# Antibody changes against a Bacillus GreA/GreB domain protein

The target is the transcription elongation factor GreA/GreB N-terminal domain-containing protein of the Bacillus cereus group.

Target sequence: MSIERQYIEKVIVDMEKRMNHLTKMRKLHDEKLNSLEDDGTFEEGLYKGYNNAQEREMDFLKTELTFLKGALEK

Starting Fv, with heavy (HC) and light (LC) chains each numbered sequentially: VH: EVQLVESGPGLVQPSQSLSITCTVSGFSLTSAEVHWVRQSPGKGLEWLGVIWDEGLTSYNAAFISRLSITKDNSKSQVFFKMNSLQPNDTAVYYCDRMGEYYPDGDYWGQGTLVTVSA VL: DVLMTQSPLSLPVSLGDQASISCRSSQTLQNEFDVNYLEWYLQKPGQSPKLLIYKASILDYGVPDRFSGSGSGTDFTLKISRVEAEDLGVYYCFQDPDLTLTFGGGTKLEIK

Structure prediction before any mutation:
């Protein structure tokens, strides 16, 4: 296995681990949001903000993973 | 070098609380999650809960009413507390950094035996 | 919570035999990119568990190539092509994509 291929595979592993983590954090934050009794609280805004930022990161990871996996198939 | 070391009481009376400290070295608690797992004598592994690097926690549903996991990042310590122990809570308790892949590794403590007397 | 069911619970073998261990989950472990977050651990007598396989089929560093993992979604298999004495112990599957994590009940690989 070439060094370049090993590097790409390592990056894929790390990105898939990060993606799994973000999926879990989304579930955790959604549980916190569902347990809140009042709408419009600071805490509600905090967890919605985390979810929005993490969704952007997830979209980036999905795009880069598609590219990197395609590079390994050539 | 990554290490996790559990320190616990050994023997606990029924209905009392169990407190275990996990002291970590070779990594930062701000960038890793720590899991707690137990194994009763002659039985399988049972996942209890996790403290995420952000400081939030998730617990096994069977334990959520009596389990609390906290940490002190500056002391490199994770604290496990479980209330209302009964004899069937006798087990080896592990803290671990599982789910890491090479080269970061998957690391378990040696475990600490906790016996709940009759 | 995701239920993890292993079979068999005990697998007696002779050295050199092929061994096959099954794990089934109550929910899919596969994400939208076809990654299966299923791990296999081996616990040898007197030791802490050690990771063997992650993402259902990828061997951890230093794991001999006589080990293999396969399956997707809810059905997974670990195989050993030729059992050696150092392979004896209890094998656990483990799910990672859910917020709460679950081990299977274990499969003890032992000499006939």
């Amino acid at each position: 296995m070439s060094i370049e291929r090993q590097y790409i595979e390592k990056v894929i592993v790390d990105m898939e681990k990060r993606m799994n983590h973000l999926t879990k954090m989304r579930k955790l934050h959604d549980e916190k949001l569902n347990s809140l009794e009042d709408d419009g609280t600071f805490e509600e805004g905090l967890y919605k903000g985390y979810n929005n930022a993490q969704e952007r990161e997830m979209d980036f990871l999905k795009t880069e993973l598609t590219f990197l996996k395609g590079a390994l198939e050539k | 070098e990554v290490q996790l070391v559990e320190s616990g009481p050994g023997l606990v009376q029924p209905s009392q609380s169990l407190s275990i400290t996990c002291t970590v070295s070779g990594f930062s608690l701000t960038s890793a999650e720590v899991h707690w797992v137990r194994q009763s004598p002659g039985k399988g592994l049972e996942w209890l809960g996790v403290i995420w690097d952000e400081g939030l926690t998730s617990y096994n549903a069977a334990f959520i009413s009596r389990l609390s996991i906290t940490k002190d990042n500056s002391k490199s310590q994770v604290f496990f507390k479980m209330n209302s122990l009964q004899p069937n809570d006798t087990a080896v308790y592990y803290c671990d950094r599982m789910g890491e892949y090479y080269p970061d590794g998957d690391y378990w403590g040696q475990g600490t035996l906790v016996t709940v007397s009759a | 919570d995701v239920l993890m069911t292993q079979s068999p619970l005990s697998l007696p073998v002779s050295l050199g035999d092929q061994a096959s261990i099954s794990c089934r989950s109550s929910q899919t472990l596969q994400n939208e990119f076809d990654v299966n977050y299923l791990e296999w651990y081996l616990q040898k007598p007197g030791q802490s568990p050690k990771l063997l396989i992650y993402k259902a089929s990828i061997l951890d560093y230093g794991v001999p190539d006589r080990f293999s993992g396969s399956g997707s979604g809810t059905d997974f298999t670990l195989k050993i092509s030729r059992v050696e004495a150092e392979d004896l112990g209890v094998y656990y599957c483990f799910q990672d994509p859910d917020l709460t994590l679950t081990f299977g009940g274990g499969t003890k690989l032992e000499i006939k």

Every structure and outcome here is a computed prediction, and none is measured in a laboratory.

## LC p.Leu99Phe and p.Leu101Tyr

LC Leu99 rests against target Lys24, Lys27 and Leu28, while LC Leu101 grazes Lys24. What happens when both become aromatic?

Predicted binding is weaker, so the starting design remains the reference, the best so far. The antibody cannot be placed reliably, perhaps because the rings crowd this patch.

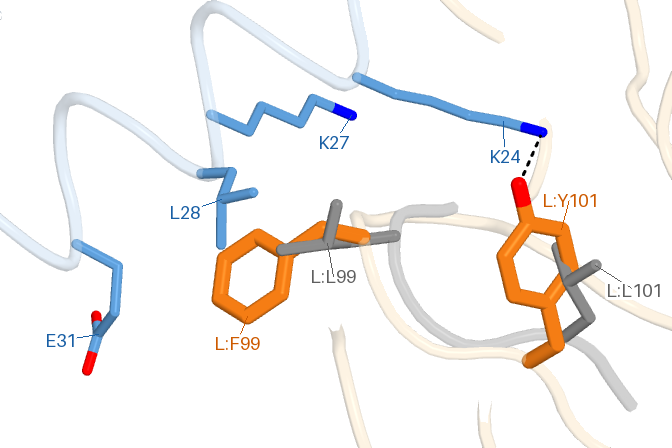
LC p.Leu99Phe and p.Leu101Tyr, with old side chains gray, new ones orange, and target Lys24, Lys27 and Leu28 blue. Here and below, any dashes link polar atoms that lie close in one sampled model; the description keeps to bonds found in a majority of the models.

## HC p.Glu33His; LC p.Phe33Thr and p.Lys55Arg

HC Glu33 brushes target His21, LC Phe33 covers target Met19 and Lys62, and LC Lys55 forms a salt bridge with target Glu16. How do histidine, threonine and arginine compare?

Predicted affinity is essentially unchanged, and the reference stays. In a shifted pose, HC His33 hydrogen-bonds to target His21 and meets Met25, but LC Thr33 loses steady contact and LC Arg55 makes no salt bridge. Gains and losses may cancel.

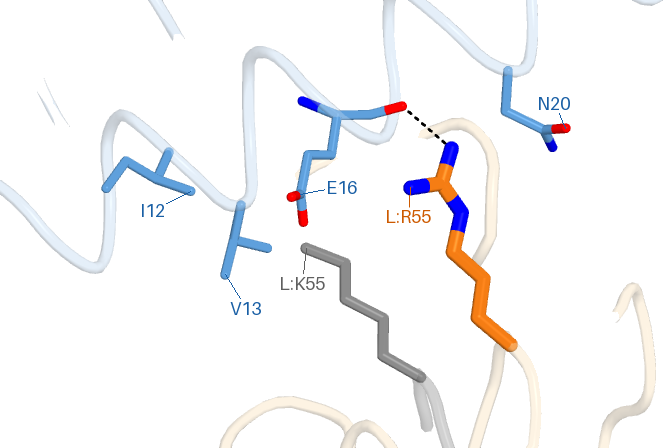
LC p.Lys55Arg with target Val13, Glu16 and Asn20.

## LC p.Phe33Tyr and p.Asp98Tyr

LC Phe33 lies against target Met19 and Lys62, and LC Asp98 pairs with the charge of target Lys27. What do two tyrosines do?

Predicted affinity increases, making this design the reference. LC Tyr33 keeps both partners, whereas LC Tyr98 gives up the salt bridge and only skims target Lys24. Added contacts from HC Trp52 to target Leu28 and HC Glu54 to target His29 may help, but neither change can be credited alone.

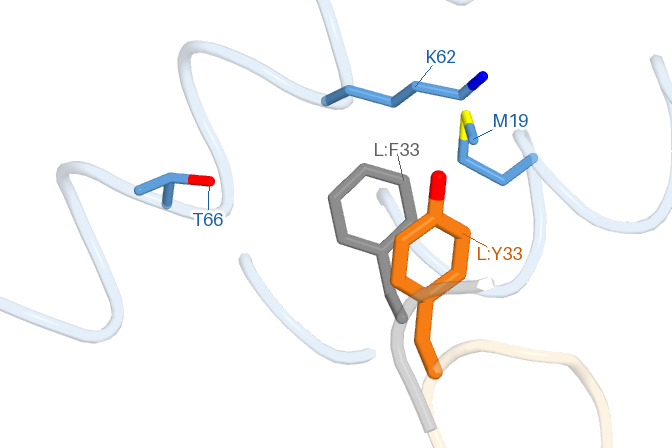
LC p.Phe33Tyr with target Met19, Lys62 and Thr66.

## HC p.Leu56Ile; LC p.Tyr33Lys

HC Leu56 touches target Leu28, Lys32 and Tyr47, and LC Tyr33 touches target Met19 and Lys62. What follows from reshaping one and charging the other?

Predicted binding is much weaker, with no dependable pose, and both changes are dropped. A lysine facing target Lys62 may be repelled, and isoleucine's branch near the backbone may fit poorly.

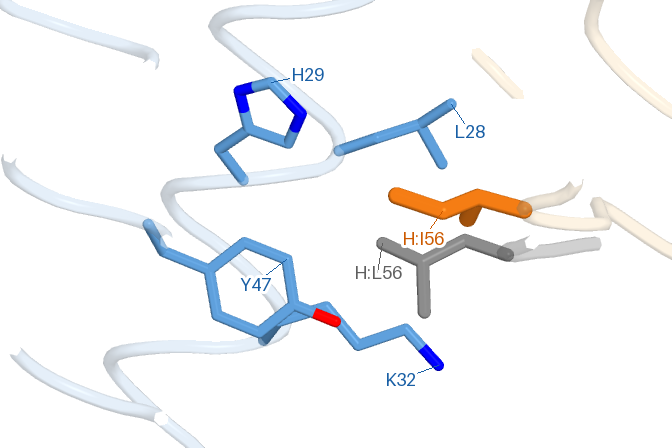
HC p.Leu56Ile with target Leu28, Lys32 and Tyr47.

## LC p.Tyr54Val and p.Leu99Trp

Framework residue LC Tyr54 meets target Val13, and LC Leu99 meets target Lys24, Lys27 and Leu28. What if the first shrinks and the second grows?

Predicted affinity decreases sharply, and the reference stands. The pose is uncertain, but valine may fall short of target Val13, and tryptophan may be too bulky for the leucine's site.

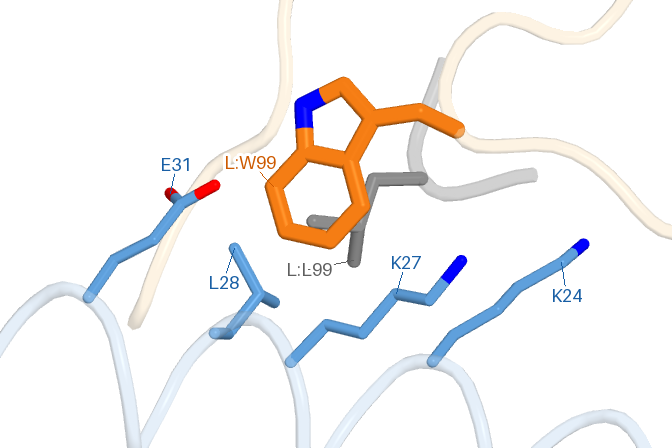
LC p.Leu99Trp with target Lys24, Lys27 and Leu28.

## HC p.Trp52Gln and p.Glu100Tyr; LC p.Pro97Leu

HC Trp52 spans target His21, Met25 and Leu28, and HC Glu100 bridges to target Arg18 and touches His21. LC Pro97 grazes target Asn20, Lys24 and Lys27. How does replacing all three turn out?

The design is discarded, as predicted binding is far weaker. No reliable pose emerges, though losing the broad tryptophan ring or the salt bridge is a plausible cause.

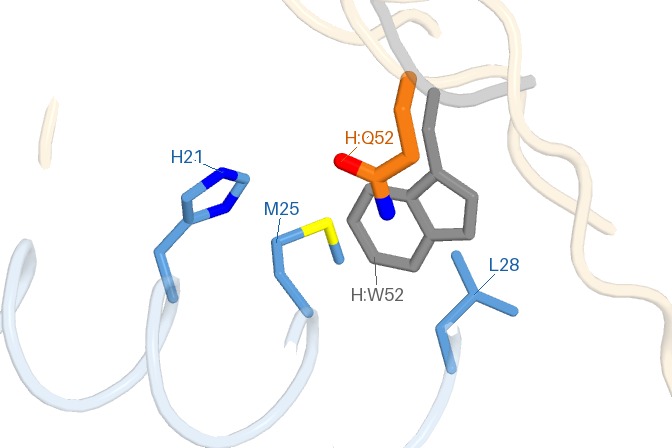
HC p.Trp52Gln, laid onto the earlier design's pose, with target His21, Met25 and Leu28.

## LC p.Tyr54His, p.Asp96Glu and p.Leu99Pro

LC Tyr54 contacts target Val13, LC Asp96 hydrogen-bonds to target Asn20 and Lys24, and LC Leu99 sits against target Lys24, Lys27 and Leu28. What comes of histidine, a longer acid and proline?

There is a large decrease in predicted affinity, so nothing carries forward. The complex is too uncertain to read; proline may distort CDR-L3, or glutamate may overreach its partners.

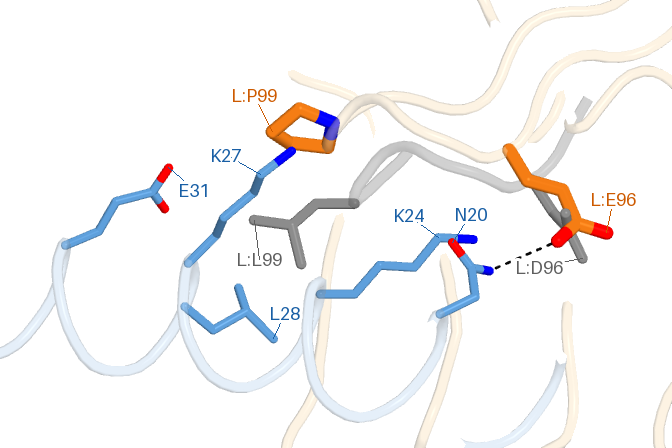
LC p.Leu99Pro and p.Asp96Glu with target Asn20, Lys24, Lys27 and Leu28.

## HC p.Thr57Phe; LC p.Tyr37Trp

HC Thr57 brushes target Leu28. LC Tyr37 touches target Glu16 and Asn20 and hydrogen-bonds to the Glu16 backbone. How do larger side chains fare?

Predicted binding is stronger, and this becomes the reference. LC Trp37 loses the hydrogen bond but extends across target Glu16, Lys17 and Asn20, while HC Glu100 gains a salt bridge to target Lys17. HC Phe57 stays marginal, so the wider ring may be responsible, though it is not tested alone.

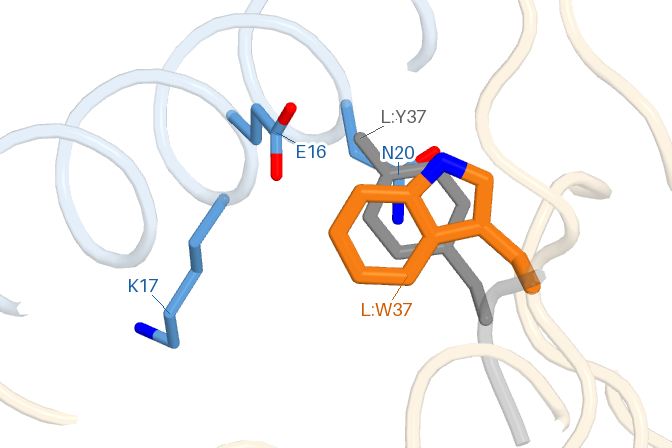
LC p.Tyr37Trp with target Glu16, Lys17 and Asn20.

## HC p.Gly99His; LC p.Tyr54Trp and p.Leu99Met

HC Gly99 just reaches target Lys17, LC Tyr54 meets target Val13, and LC Leu99 covers target Lys24, Lys27 and Leu28. What do these replacements yield?

Predicted affinity decreases, leaving the reference in place. HC His99 makes a backbone hydrogen bond with target Lys17, which LC Trp54 also reaches, but LC Met99 loses target Lys27. Leucine's branched shape may matter more than the added contacts.

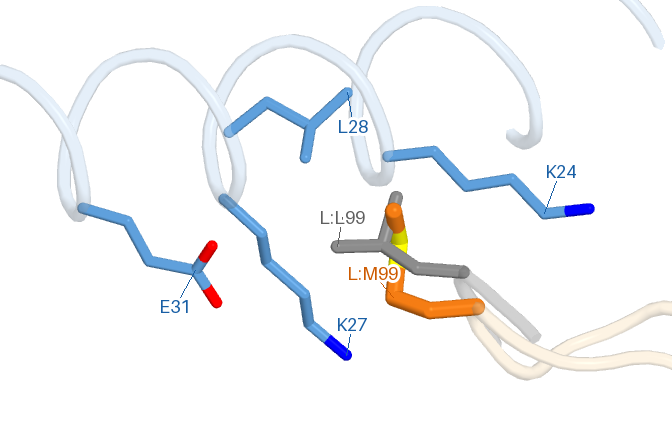
LC p.Leu99Met with target Lys24, Lys27 and Leu28.

## HC p.Trp52Thr and p.Gly99Asp

HC Trp52 lies across target His21, Met25 and Leu28, and HC Gly99 grazes target Lys17. What results from removing a ring and adding an acid?

Predicted binding is much weaker, and neither change is kept. HC Thr52 retains only target Met25. HC Asp99 bridges to target Lys17, but HC Glu100 loses its own bridge there, so probably little offsets the lost packing.

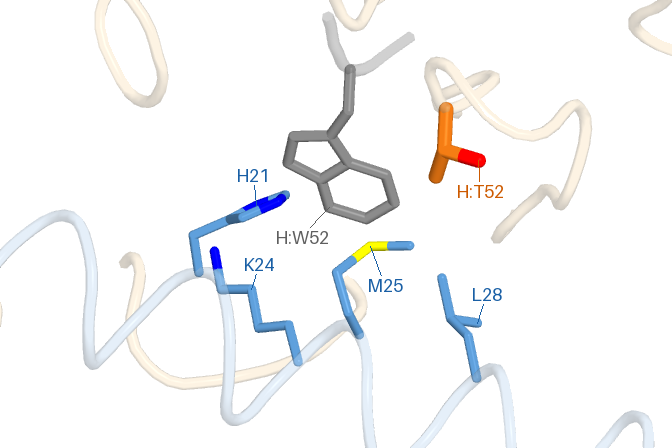
HC p.Trp52Thr with target His21, Met25 and Leu28.

## HC p.Phe57Thr; LC p.Lys55Arg and p.Pro97Leu

HC Phe57 skims target Leu28, as LC Pro97 does target Asn20 and Lys24. LC Lys55 bonds to the target's Val13 backbone and pairs with Glu16. Where do these changes lead?

Predicted affinity increases, and all three carry forward. The new residues keep the same partners, so contacts do not explain the gain. The return to threonine suggests that HC Phe57 is dispensable.

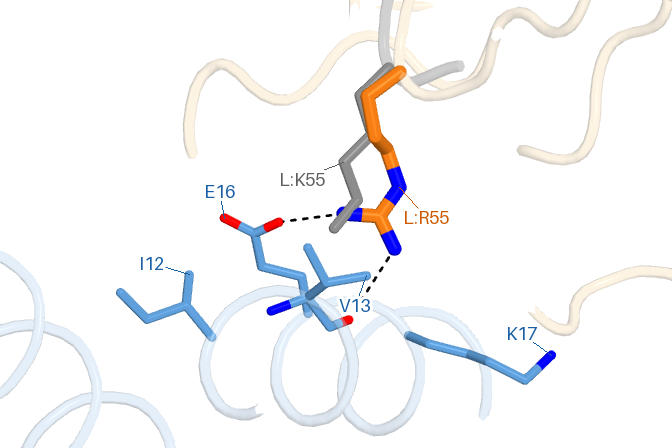
LC p.Lys55Arg with target Val13, Glu16 and Lys17.

## HC p.Ser58Asn and p.Tyr102Lys; LC p.Tyr54Phe

HC Ser58 brushes target Leu28, HC Tyr102 makes a backbone hydrogen bond with target Lys10, and LC Tyr54 touches target Val13. What is the effect of exchanging them?

Predicted binding holds about level, and the reference is retained. HC Asn58 settles against target Leu28, while HC Lys102 loses the hydrogen bond, possibly an even trade. LC Phe54 keeps target Val13, suggesting that this contact needs no hydroxyl.

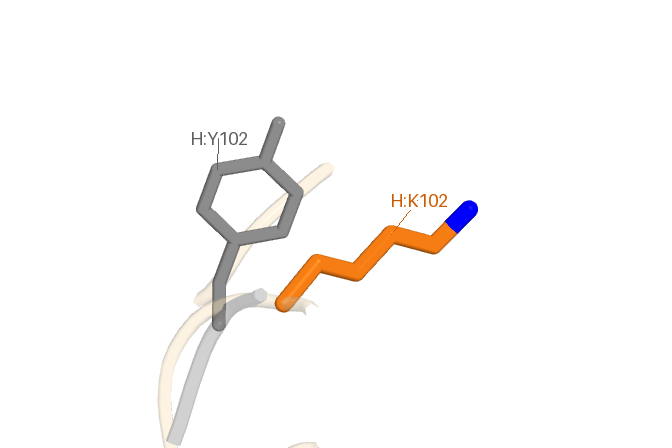
HC p.Tyr102Lys, with no target residue near enough to draw.

## HC p.Asp53Thr, p.Leu56Tyr and p.Pro103Gly

HC Asp53 has no lasting target contact, HC Leu56 now meets target Met25, and HC Pro103 rests on target Lys10. How do threonine, tyrosine and glycine perform?

With stronger predicted binding, this design becomes the reference. HC Tyr56 spreads over target Met25, Leu28, His29 and Lys32 and hydrogen-bonds to His29. HC Thr53 and Gly103 make only glancing contacts, so tyrosine's mix of packing and polarity is the likeliest contributor, although no design isolates it.

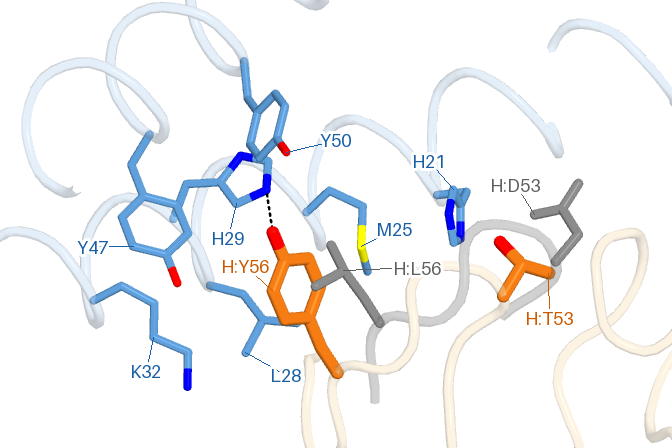
HC p.Leu56Tyr and p.Asp53Thr with target His21, Met25, Leu28, His29 and Lys32.

## HC p.Tyr56Phe; LC p.Asp96Thr and p.Tyr98Val

HC Tyr56 hydrogen-bonds to target His29 amid Met25, Leu28 and Lys32. LC Asp96 forms a salt bridge with target Lys24, which LC Tyr98 grazes. What happens when all three are trimmed?

Predicted affinity decreases, and the design is set aside. HC Phe56 contacts target His29, Tyr47 and Tyr50 without the hydrogen bond. LC Thr96 lacks the salt bridge, LC Val98 has no steady partner, and LC Leu99 leaves target Lys27 and Leu28. The lost polar bonds may help position the neighboring packing.

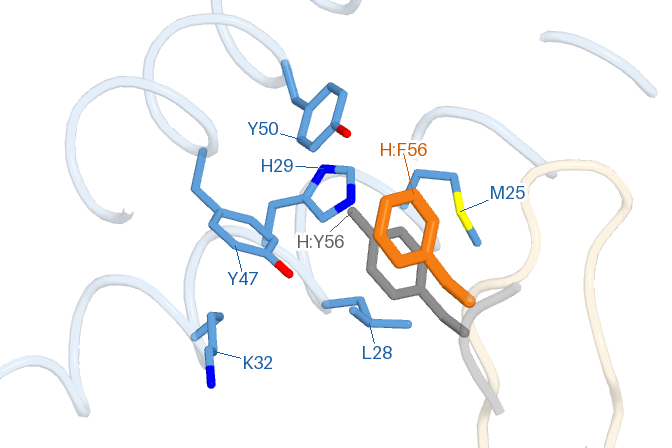
HC p.Tyr56Phe with target His29, Tyr47 and Tyr50.

## HC p.Ser58Tyr; LC p.Asp96Lys

HC Ser58 skims target Leu28. LC Asp96 makes backbone hydrogen bonds with target Asn20 and Lys24 and pairs with the latter's charge. What do a ring and a charge reversal bring?

Predicted binding is weaker, so the reference holds. HC Tyr58 leans on target Leu28, and LC Lys96 keeps the backbone bonds but loses the salt bridge. A positive charge near target Lys24 probably costs more than the ring adds.

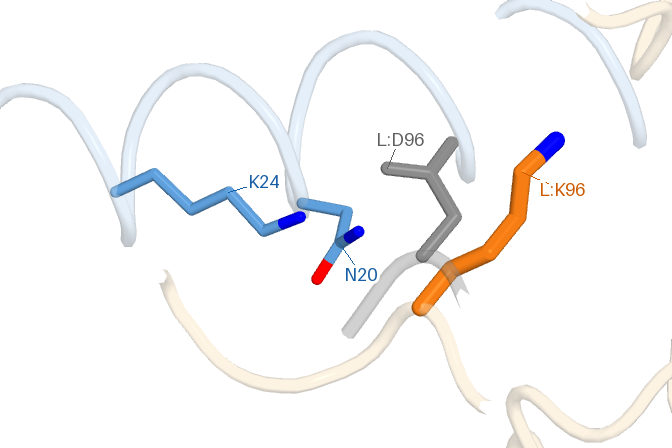
LC p.Asp96Lys with target Asn20 and Lys24.

## HC p.Tyr101Gln, p.Tyr102Lys and p.Gly103Arg

HC Tyr101 touches target Lys17, HC Tyr102 touches target Asp14 and Lys17, and HC Gly103 brushes target Lys10 and Asp14. How does a more polar, positive CDR-H3 compare?

Predicted affinity stays about the same, and the changes are not adopted. HC Lys102 keeps target Asp14, HC Gln101 hardly reaches target Lys17, and HC Arg103 finds no stable partner. These side chains seem to contribute little.

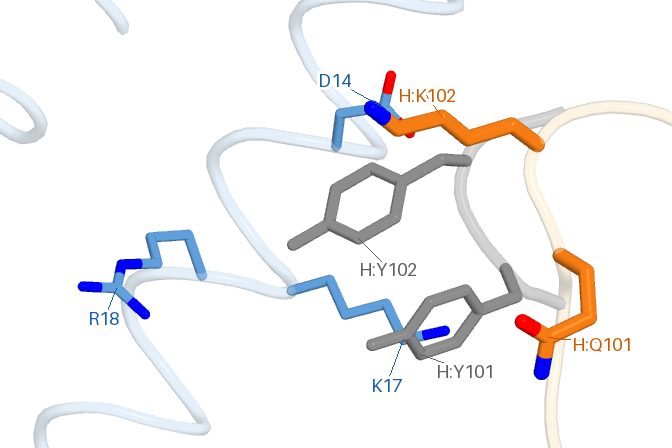
HC p.Tyr102Lys and p.Tyr101Gln with target Asp14, Lys17 and Arg18.

## What this target wants from a binder

The best design overall: VH: EVQLVESGPGLVQPSQSLSITCTVSGFSLTSAEVHWVRQSPGKGLEWLGVIWTEGYTSYNAAFISRLSITKDNSKSQVFFKMNSLQPNDTAVYYCDRMGEYYGDGDYWGQGTLVTVSA VL: DVLMTQSPLSLPVSLGDQASISCRSSQTLQNEYDVNWLEWYLQKPGQSPKLLIYRASILDYGVPDRFSGSGSGTDFTLKISRVEAEDLGVYYCFQDLYLTLTFGGGTKLEIK

Its predicted binding is far stronger than the starting design's, with a confidently modelled interface. It carries HC p.Asp53Thr, p.Leu56Tyr and p.Pro103Gly, plus LC p.Phe33Tyr, p.Tyr37Trp, p.Lys55Arg, p.Pro97Leu and p.Asp98Tyr.

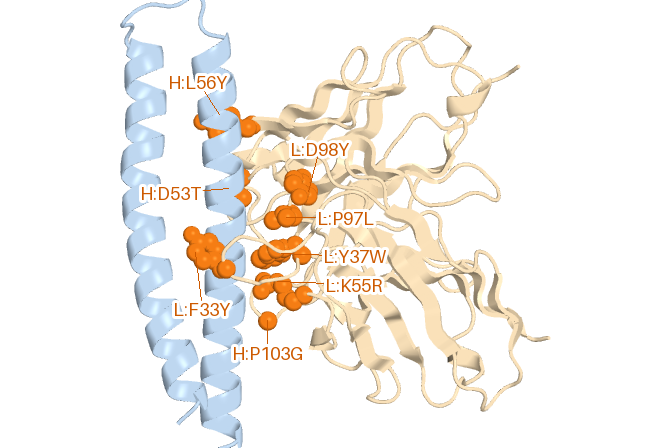
The final complex, with the target pale blue, the binder pale orange, and side chains that differ from the start as orange spheres.

The predictions favor broad aromatic side chains along the target's helical surface: HC Trp52 over target His21, Lys24 and Met25, HC Tyr56 hydrogen-bonded to target His29, and LC Trp37 across target Glu16, Lys17 and Asn20. LC Tyr33 suits target Met19 and Lys62, and a ring at LC position 54 suits target Val13. They also favor LC Leu99 against target Lys24, Lys27 and Leu28, and complementary charges, with LC Asp96 at target Lys24 and LC Arg55 at target Glu16. HC positions 101 to 103 appear tolerant.

Because changes come in groups, each preference is an inference. On that basis, the predictions argue against shrinking HC Trp52, replacing LC Leu99 or Asp96, and placing lysine at LC position 33.